# Shaping a minibinder for a C-deglycosylation enzyme beta subunit

The target is the beta subunit of a C-deglycosylation enzyme from Micrococcales.

Target sequence: MLASQIIEPGTLVATNDRVSVSVRMPWYRSLPLSSLTGIALSIDGVDVPRESITWKTTDGGSYLLDELAPRHDKWWFVLDSARIEGDLPDLPHGTEYEVHVHIGLHIPYLPVGEGFITIEEQDKKTMEMQMAL

Starting binder: QSIEEIEEELEKYFENELFDELFRNIYDPPSESEIELLLKVLEKLKVEYGLSDKEAKKIFVKVLMKVFKRRFPNR

Structure prediction before any mutation:
């Protein structure tokens, strides 16, 4: 019943051996970036290296995945999309690409047992790669 | 009581009793009173419906997001 619509259609962009896509919040409220527990991106089954992935907020912030855990002060607002960007230097030939995204979250104000309520969502969409100028 | 019946009852509760409290301001972090409300719903699922922690979490998230997506259908 949770939204399977994490990937924003038509937002797959390539620039300088990097690829990016917009993603929607899979929770009903805004959350701090420290709530992100896992992020993965692949294009046509080719994994974007985790160490290359940046999370980009609408205010222009850019964070490596390893920088997210302490960021209680920066927010992913519920009706804003974020961008996930990372290295993909050997793009396959073609006009359409299959985008896979995984997003994991914990909900810091809903403790249960020794942890929190967690959200694990995946989405897969096929779309054209747009080339940024 | 079936899981489907529990989900329908919870859905109505979110829509009819809790809607304004939960969805009036989704941009800010939830207030202490909203958090208490959410925790009371989780407790209700466990105590009144006899659900395990795992079942209560799953139903809670599922139904809450269903109601949210109905209100904000472009998400």
């Amino acid at each position: 019943m949770l939204a399977s619509q994490i990937i924003e259609p038509g937002t797959l962009v390539a620039t300088n051996d990097r690829v990016s896509v917009s993603v929607r919040m899979p929770w009903y409220r805004s959350l701090p970036l420290s709530s992100l527990t896992g992020i993965a991106l692949s294009i046509d089954g080719v994994d974007v290296p985790r160490e290359s992935i940046t999370w980009k907020t609408t205010d222009g912030g850019s964070y490596l995945l390893d920088e997210l855990a302490p960021r209680h002060d920066k927010w992913w607002f519920v009706l804003d999309s974020a961008r996930i960007e990372g290295d993909l230097p050997d793009l396959p030939h073609g006009t359409e690409y299959e985008v896979h995204v995984h997003i994991g979250l914990h909900i810091p104000y809903l403790p249960v047992g020794e942890g929190f309520i967690t959200i694990e969502e995946q989405d897969k969409k096929t779309m054209e790669m747009q080339m940024a100028l | 009581q079936s899981i489907e019946e529990i989900e329908e009852e919870l859905e109505k509760y979110f829509e009819n009793e809790l809607f304004d409290e939960l969805f009036r301001n989704i941009y800010d972090p939830p207030s202490e009173s909203e958090i208490e409300l959410l925790l009371k719903v989780l407790e209700k699922l466990k105590v009144e419906y006899g659900l395990s922690d795992k079942e209560a979490k799953k139903i809670f998230v599922k139904v809450l997001m269903k109601v949210f997506k109905r209100r904000f259908p472009n998400r």

All structures and binding effects described here are computed predictions, not laboratory measurements.

## Step 1

Problem: What does K57S, in the binder's third helix, do to the starting design?

Solution: It ranks far better and becomes the current lead. Binder Lys57 lies against target Val112 and Ile117, whereas serine only grazes them. Removing a long, charged side chain from this nonpolar patch may relieve crowding or the cost of shielding a charge from water. The gain comes even though binder Arg75 loses its salt bridge to target Glu8.

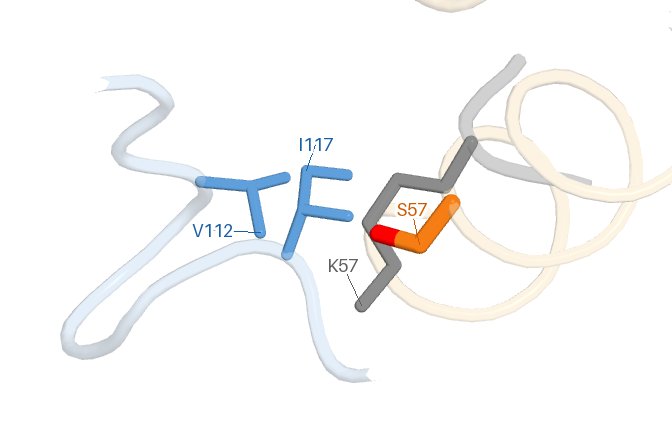
K57S beside target Val112 and Ile117, with the old side chain gray, the new one orange and target residues blue. In every panel, a dashed line is a polar contact in that particular model; a bond that most other predictions lack is treated as absent in the text.

## Step 2

Problem: How does N25E, in the loop after the binder's first helix, compare with the current lead?

Solution: It ranks about the same and is not kept. Binder Asn25 makes a backbone hydrogen bond with target Arg29, which glutamate hardly reaches, so no salt bridge forms. Binder Ile26 and Pro29 also lose backbone bonds to that arginine, suggesting that these loop contacts matter little.

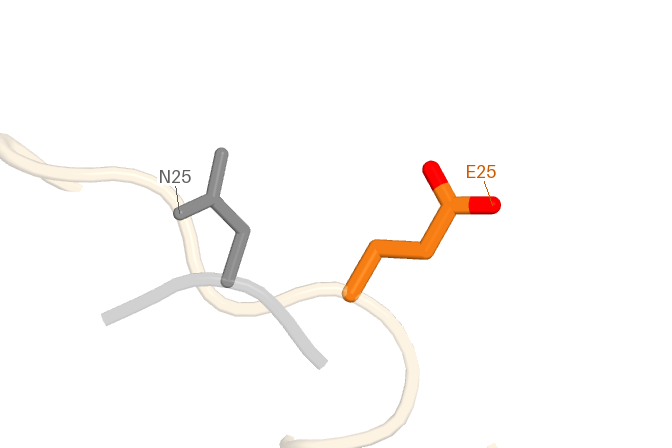
The N25E site, with no target residue near enough to draw.

## Step 3

Problem: What follows from L64F, in the binder's third helix?

Solution: This substitution is expected to enhance affinity, and it joins the current lead. Both leucine and phenylalanine rest against target Trp27 and Tyr28, but a broad, flat ring probably fits these aromatic neighbors more fully. Binder Phe60 also gains contact with target Ile117, and binder Asp53 with target Gly113, while some loop bonds to target Arg29 disappear.

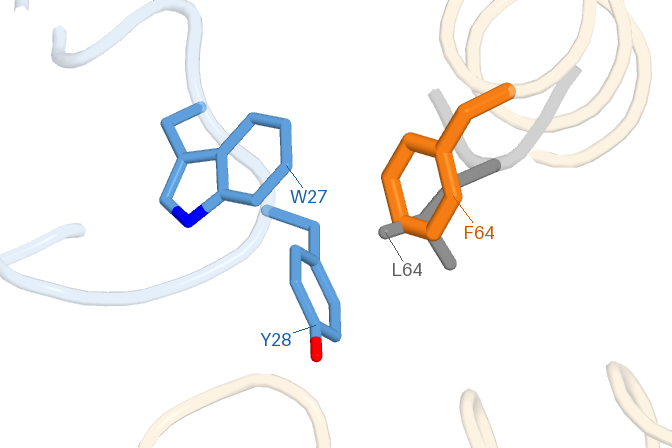
L64F next to target Trp27 and Tyr28.

## Step 4

Problem: How does the same position respond to F64M?

Solution: The design is far inferior by the score, so Phe64 stays. Methionine still meets target Trp27 and Tyr28, but the contacts that binder Phe60 and Asp53 gained with phenylalanine vanish. Since leucine also trails phenylalanine, this site seems to favor a rigid ring over a nonaromatic hydrophobic chain.

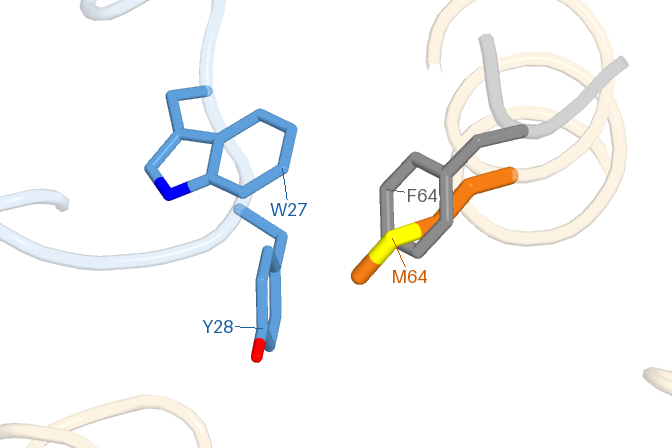
F64M alongside target Trp27 and Tyr28.

## Step 5

Problem: What happens with L42T+S57L, in the binder's second and third helices?

Solution: The pair ranks far worse and is dropped. Binder Leu42 packs against target Ile117, whereas the smaller, polar threonine keeps no stable contact. At binder position 57, leucine trades serine's contact with target Val112 for Leu110 and Ile117. The binder shifts on the target, and its Phe23 leaves target Tyr28. Lost packing at 42 or renewed bulk at 57 could be responsible.

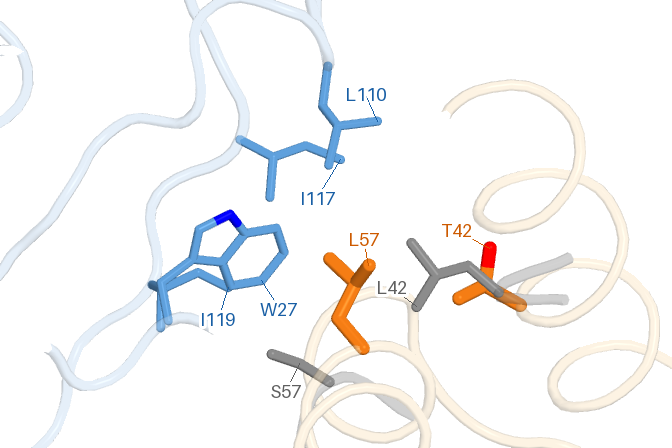
L42T+S57L near target Trp27, Leu110, Ile117 and Ile119, with the old binder overlaid on the new pose.

## Step 6

Problem: What is the effect of P29D+V61M, in the binder's loop and third helix?

Solution: Together they are expected to hurt, and neither is kept. Binder Pro29 leans on target Trp75, while aspartate only brushes Trp75 and Arg29. Binder Met61 keeps valine's contacts with target Ile117 and Ile119 and adds Trp27, but binder Met65 loses target Ile119 and Glu121. The longer side chain may displace its neighbor, although the loss of proline's rigidity could also matter.

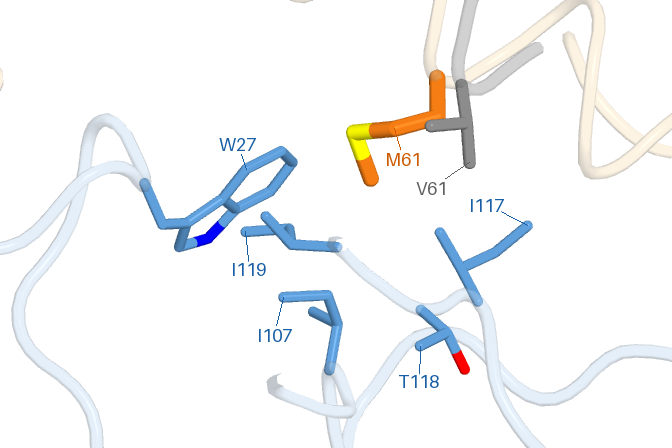
V61M among target Trp27, Ile107, Ile117, Thr118 and Ile119.

## Step 7

Problem: How does the design fare with E34Q+F68Q, in its second and third helices?

Solution: It is superior by the score and becomes the current lead. Binder Glu34 has a hydrogen bond to target Tyr28 and a salt bridge to Arg29; neutral glutamine gives up both. Binder Gln68 packs against target Trp27 and Tyr28 as phenylalanine does, and adds hydrogen bonds to the backbone of Pro26 and Tyr28. Binder Phe72 also settles against target Tyr28. This comparison alone cannot divide the credit.

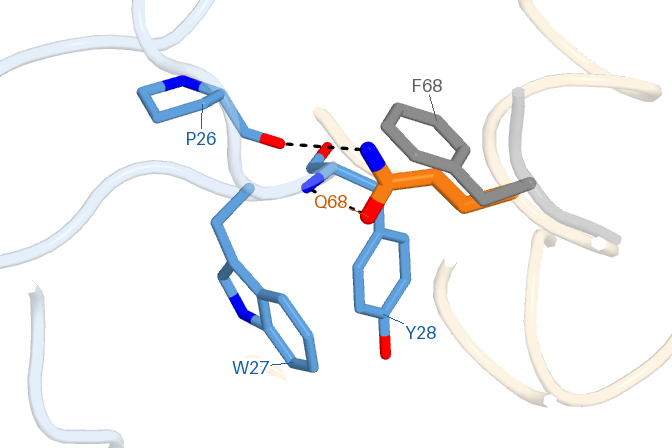
F68Q beside target Pro26, Trp27 and Tyr28.

## Step 8

Problem: Where does F23H+Q68R, in the binder's first and third helices, rank?

Solution: It ranks worse, leaving the current lead unchanged. Binder His23 touches target Tyr28 as phenylalanine does, but is more polar. Binder Arg68 retains Tyr28 while losing glutamine's backbone bonds and its contact with target Trp27, and binder Phe72 leaves Tyr28. Either substitution could weaken the packing around this aromatic pair.

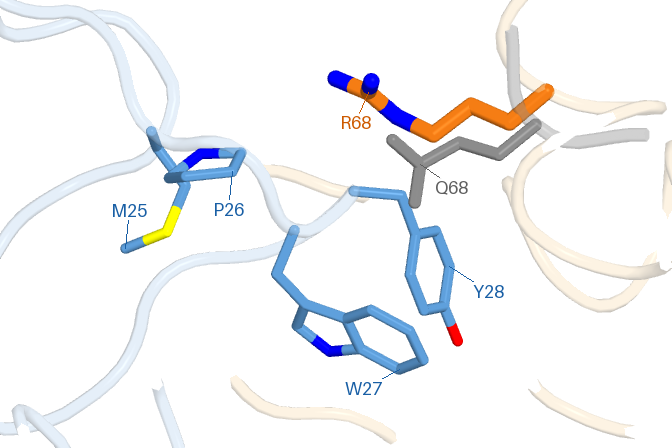
Q68R near target Met25, Pro26, Trp27 and Tyr28.

## Step 9

Problem: What does K69L do, late in the binder's third helix?

Solution: It is expected to reduce affinity and is set aside. Binder Lys69 lies along target Leu2, Ala3 and Ser4, hydrogen-bonds to the Leu2 backbone and forms a salt bridge with Glu121. Leucine touches target Leu2 and Gln5 but can make neither polar interaction. Lysine's reach and charged tip probably both suit this spot.

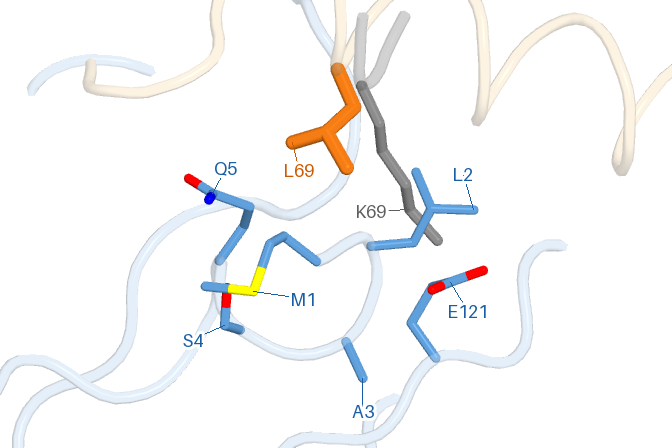
K69L beside target Met1 through Gln5 and Glu121.

## Step 10

Problem: What comes of R24K, in the binder's loop?

Solution: The ranking is essentially unchanged, and Arg24 remains. Both side chains make only glancing contact with target Arg29. Exchanging one positive residue for another at the fringe of the interface gives the target little to distinguish.

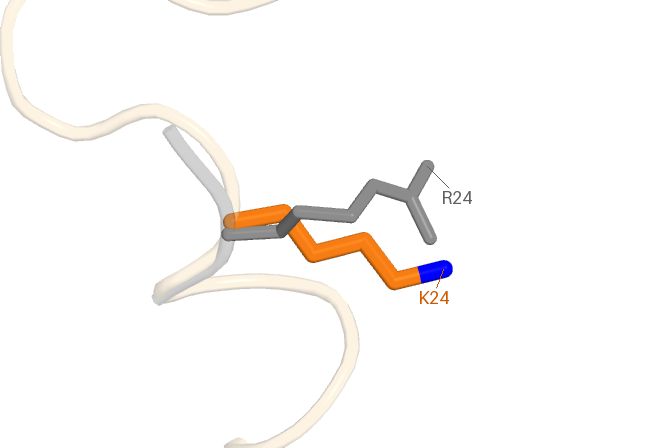
The R24K site, where no target residue lies close enough to show.

## Step 11

Problem: How does M65H, in the binder's third helix, affect the design?

Solution: It is expected to hurt greatly, so Met65 stays. Methionine packs against target Trp27, Ile119 and Glu121. Histidine instead touches target Leu2 and hydrogen-bonds to Glu121, while binder Lys69 loses its salt bridge to that glutamate. The new bond appears to be a poor trade for the nonpolar packing and the neighboring charge pair.

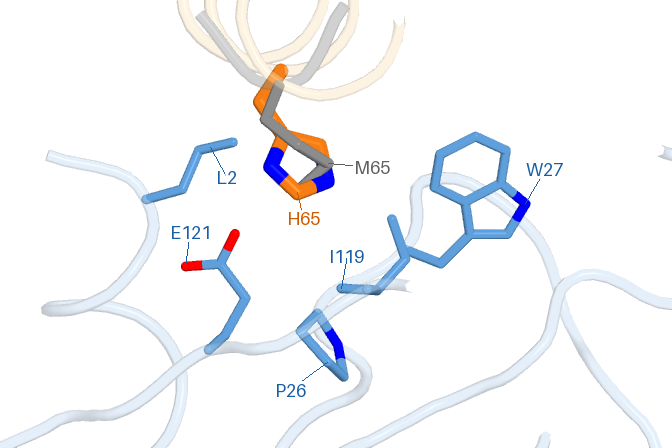
M65H among target Leu2, Pro26, Trp27, Ile119 and Glu121.

## Step 12

Problem: What results from L38Y, in the binder's second helix?

Solution: The variant is inferior by the score and is not retained. Binder Leu38 packs against target Leu110. Tyrosine keeps that contact and adds packing and a hydrogen bond with target Tyr28, but binder Leu39 moves from target Leu110 to Pro111. The larger ring may disturb a close fit between the leucines.

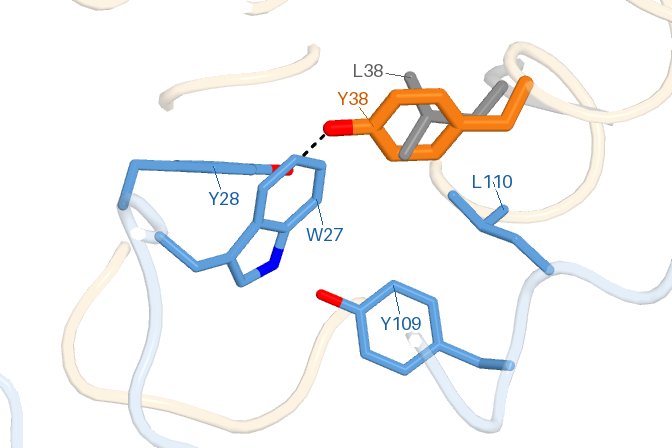
L38Y near target Trp27, Tyr28, Tyr109 and Leu110.

## Step 13

Problem: How does P29Y, in the binder's loop, compare?

Solution: It ranks about level with the current lead, which keeps Pro29. Proline takes part in a backbone hydrogen bond with target Arg29, whereas tyrosine spreads over target Pro32, Trp75, Pro108 and Tyr109. Meanwhile binder Phe23 loses target Tyr28, and binder Tyr27 loses target Val78. The gains and losses may simply cancel.

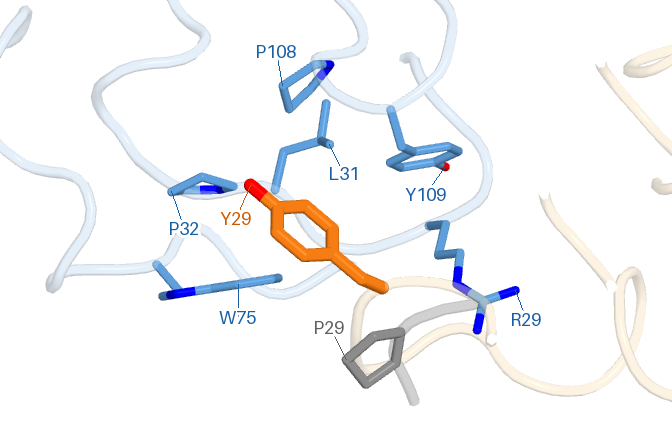
P29Y among target Arg29, Leu31, Pro32, Trp75, Pro108 and Tyr109.

## Step 14

Problem: What does Q34F+K66R, in the binder's second and third helices, bring?

Solution: A large reduction in affinity is expected, and both substitutions are discarded. Binder Gln34 skims target Arg29, and phenylalanine merely skims Tyr28. Binder Lys66 grazes target Leu2, while arginine finds no lasting partner. Elsewhere, binder Phe72 loses target Tyr28 and binder Lys69 loses target Ala3. These modest changes do not clearly explain so large a drop.

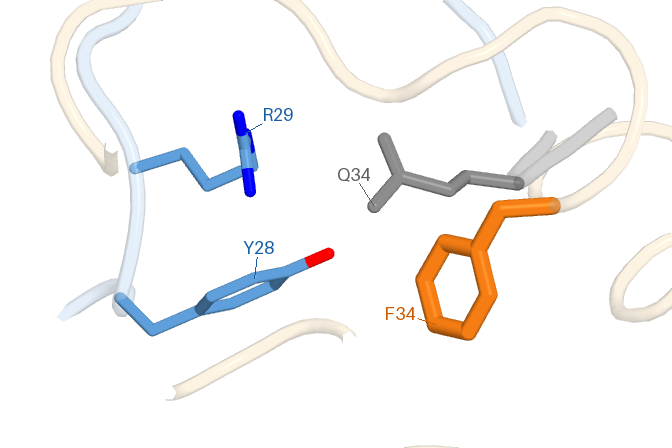
Q34F near target Tyr28 and Arg29.

## Step 15

Problem: What is the outcome of I35F, in the binder's second helix?

Solution: It ranks far worse, and Ile35 is retained. Both side chains pack against target Tyr109, and binder Leu39 gains contact with target Pro111, so the contacts offer no clear cause. The ring may be too bulky here; an aromatic partner evidently does not always call for an aromatic side chain.

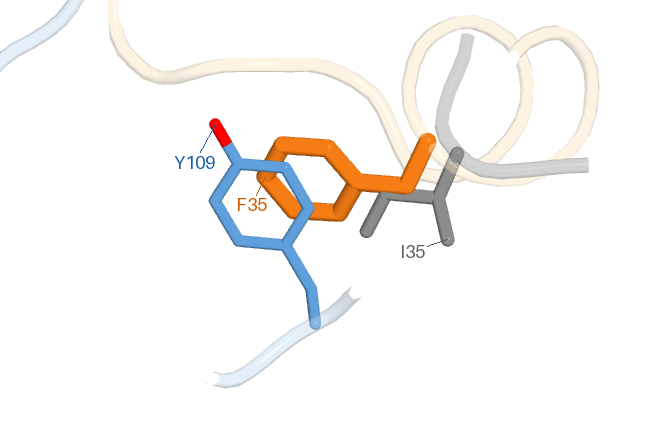
I35F against target Tyr109.

## Step 16

Problem: What happens when Q68F restores the binder's original residue?

Solution: The score shows no real difference, and Gln68 stays. Phenylalanine preserves the packing on target Trp27 and Tyr28 but loses the bonds to the target's backbone, and binder Phe72 leaves Tyr28. Because this variant still carries E34Q, it suggests that the gain in step 7 comes mainly from that substitution, though the contacts do not show why.

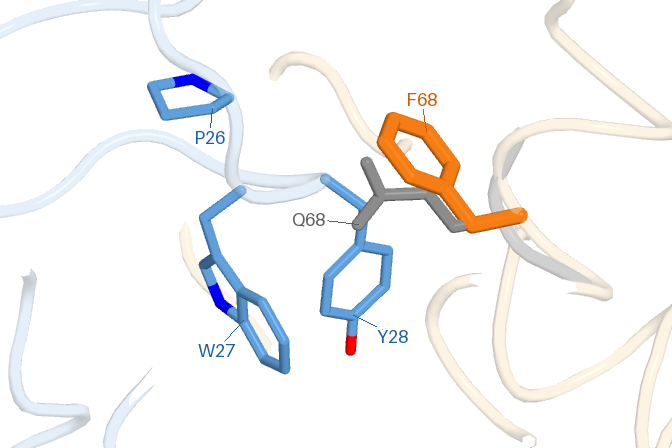
Q68F beside target Pro26, Trp27 and Tyr28.

## The final design

The best design is the one from step 7, carrying E34Q+K57S+L64F+F68Q. It ranks far better than the start, and its interface is predicted with confidence.

Final binder: QSIEEIEEELEKYFENELFDELFRNIYDPPSESQIELLLKVLEKLKVEYGLSDKEASKIFVKVFMKVQKRRFPNR

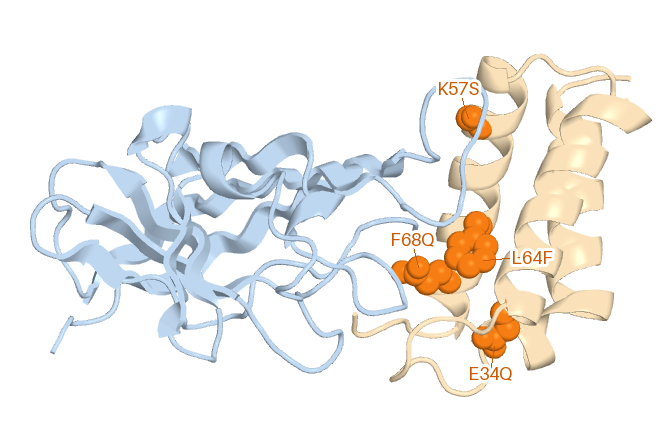
The whole final complex, with the target pale blue, the binder pale orange and the side chains that differ from the start as orange spheres.

## What this target wants

The predictions favor a binder that covers target Trp27 and Tyr28 and the nonpolar surface of Tyr109, Leu110, Ile117 and Ile119. On the binder's third helix, they prefer small Ser57, aromatic Phe64, hydrophobic Met65, and Lys69 reaching target Glu121. Position 68 accepts glutamine or phenylalanine, both of which pack against the target's aromatic pair.

On the binder's second helix, they favor aliphatic Ile35 and Leu38 over aromatic rings and, by inference, neutral glutamine over glutamate at 34. Leu42 and Val61 are sensible to keep, although each is changed only alongside another substitution. Loop positions 24, 25 and 29 tolerate the single substitutions tried, without benefit.

The models argue against lysine at binder position 57, leucine or methionine at 64, histidine at 65 and leucine at 69. An added hydrogen bond is also unlikely to help if it disrupts the hydrophobic packing around it.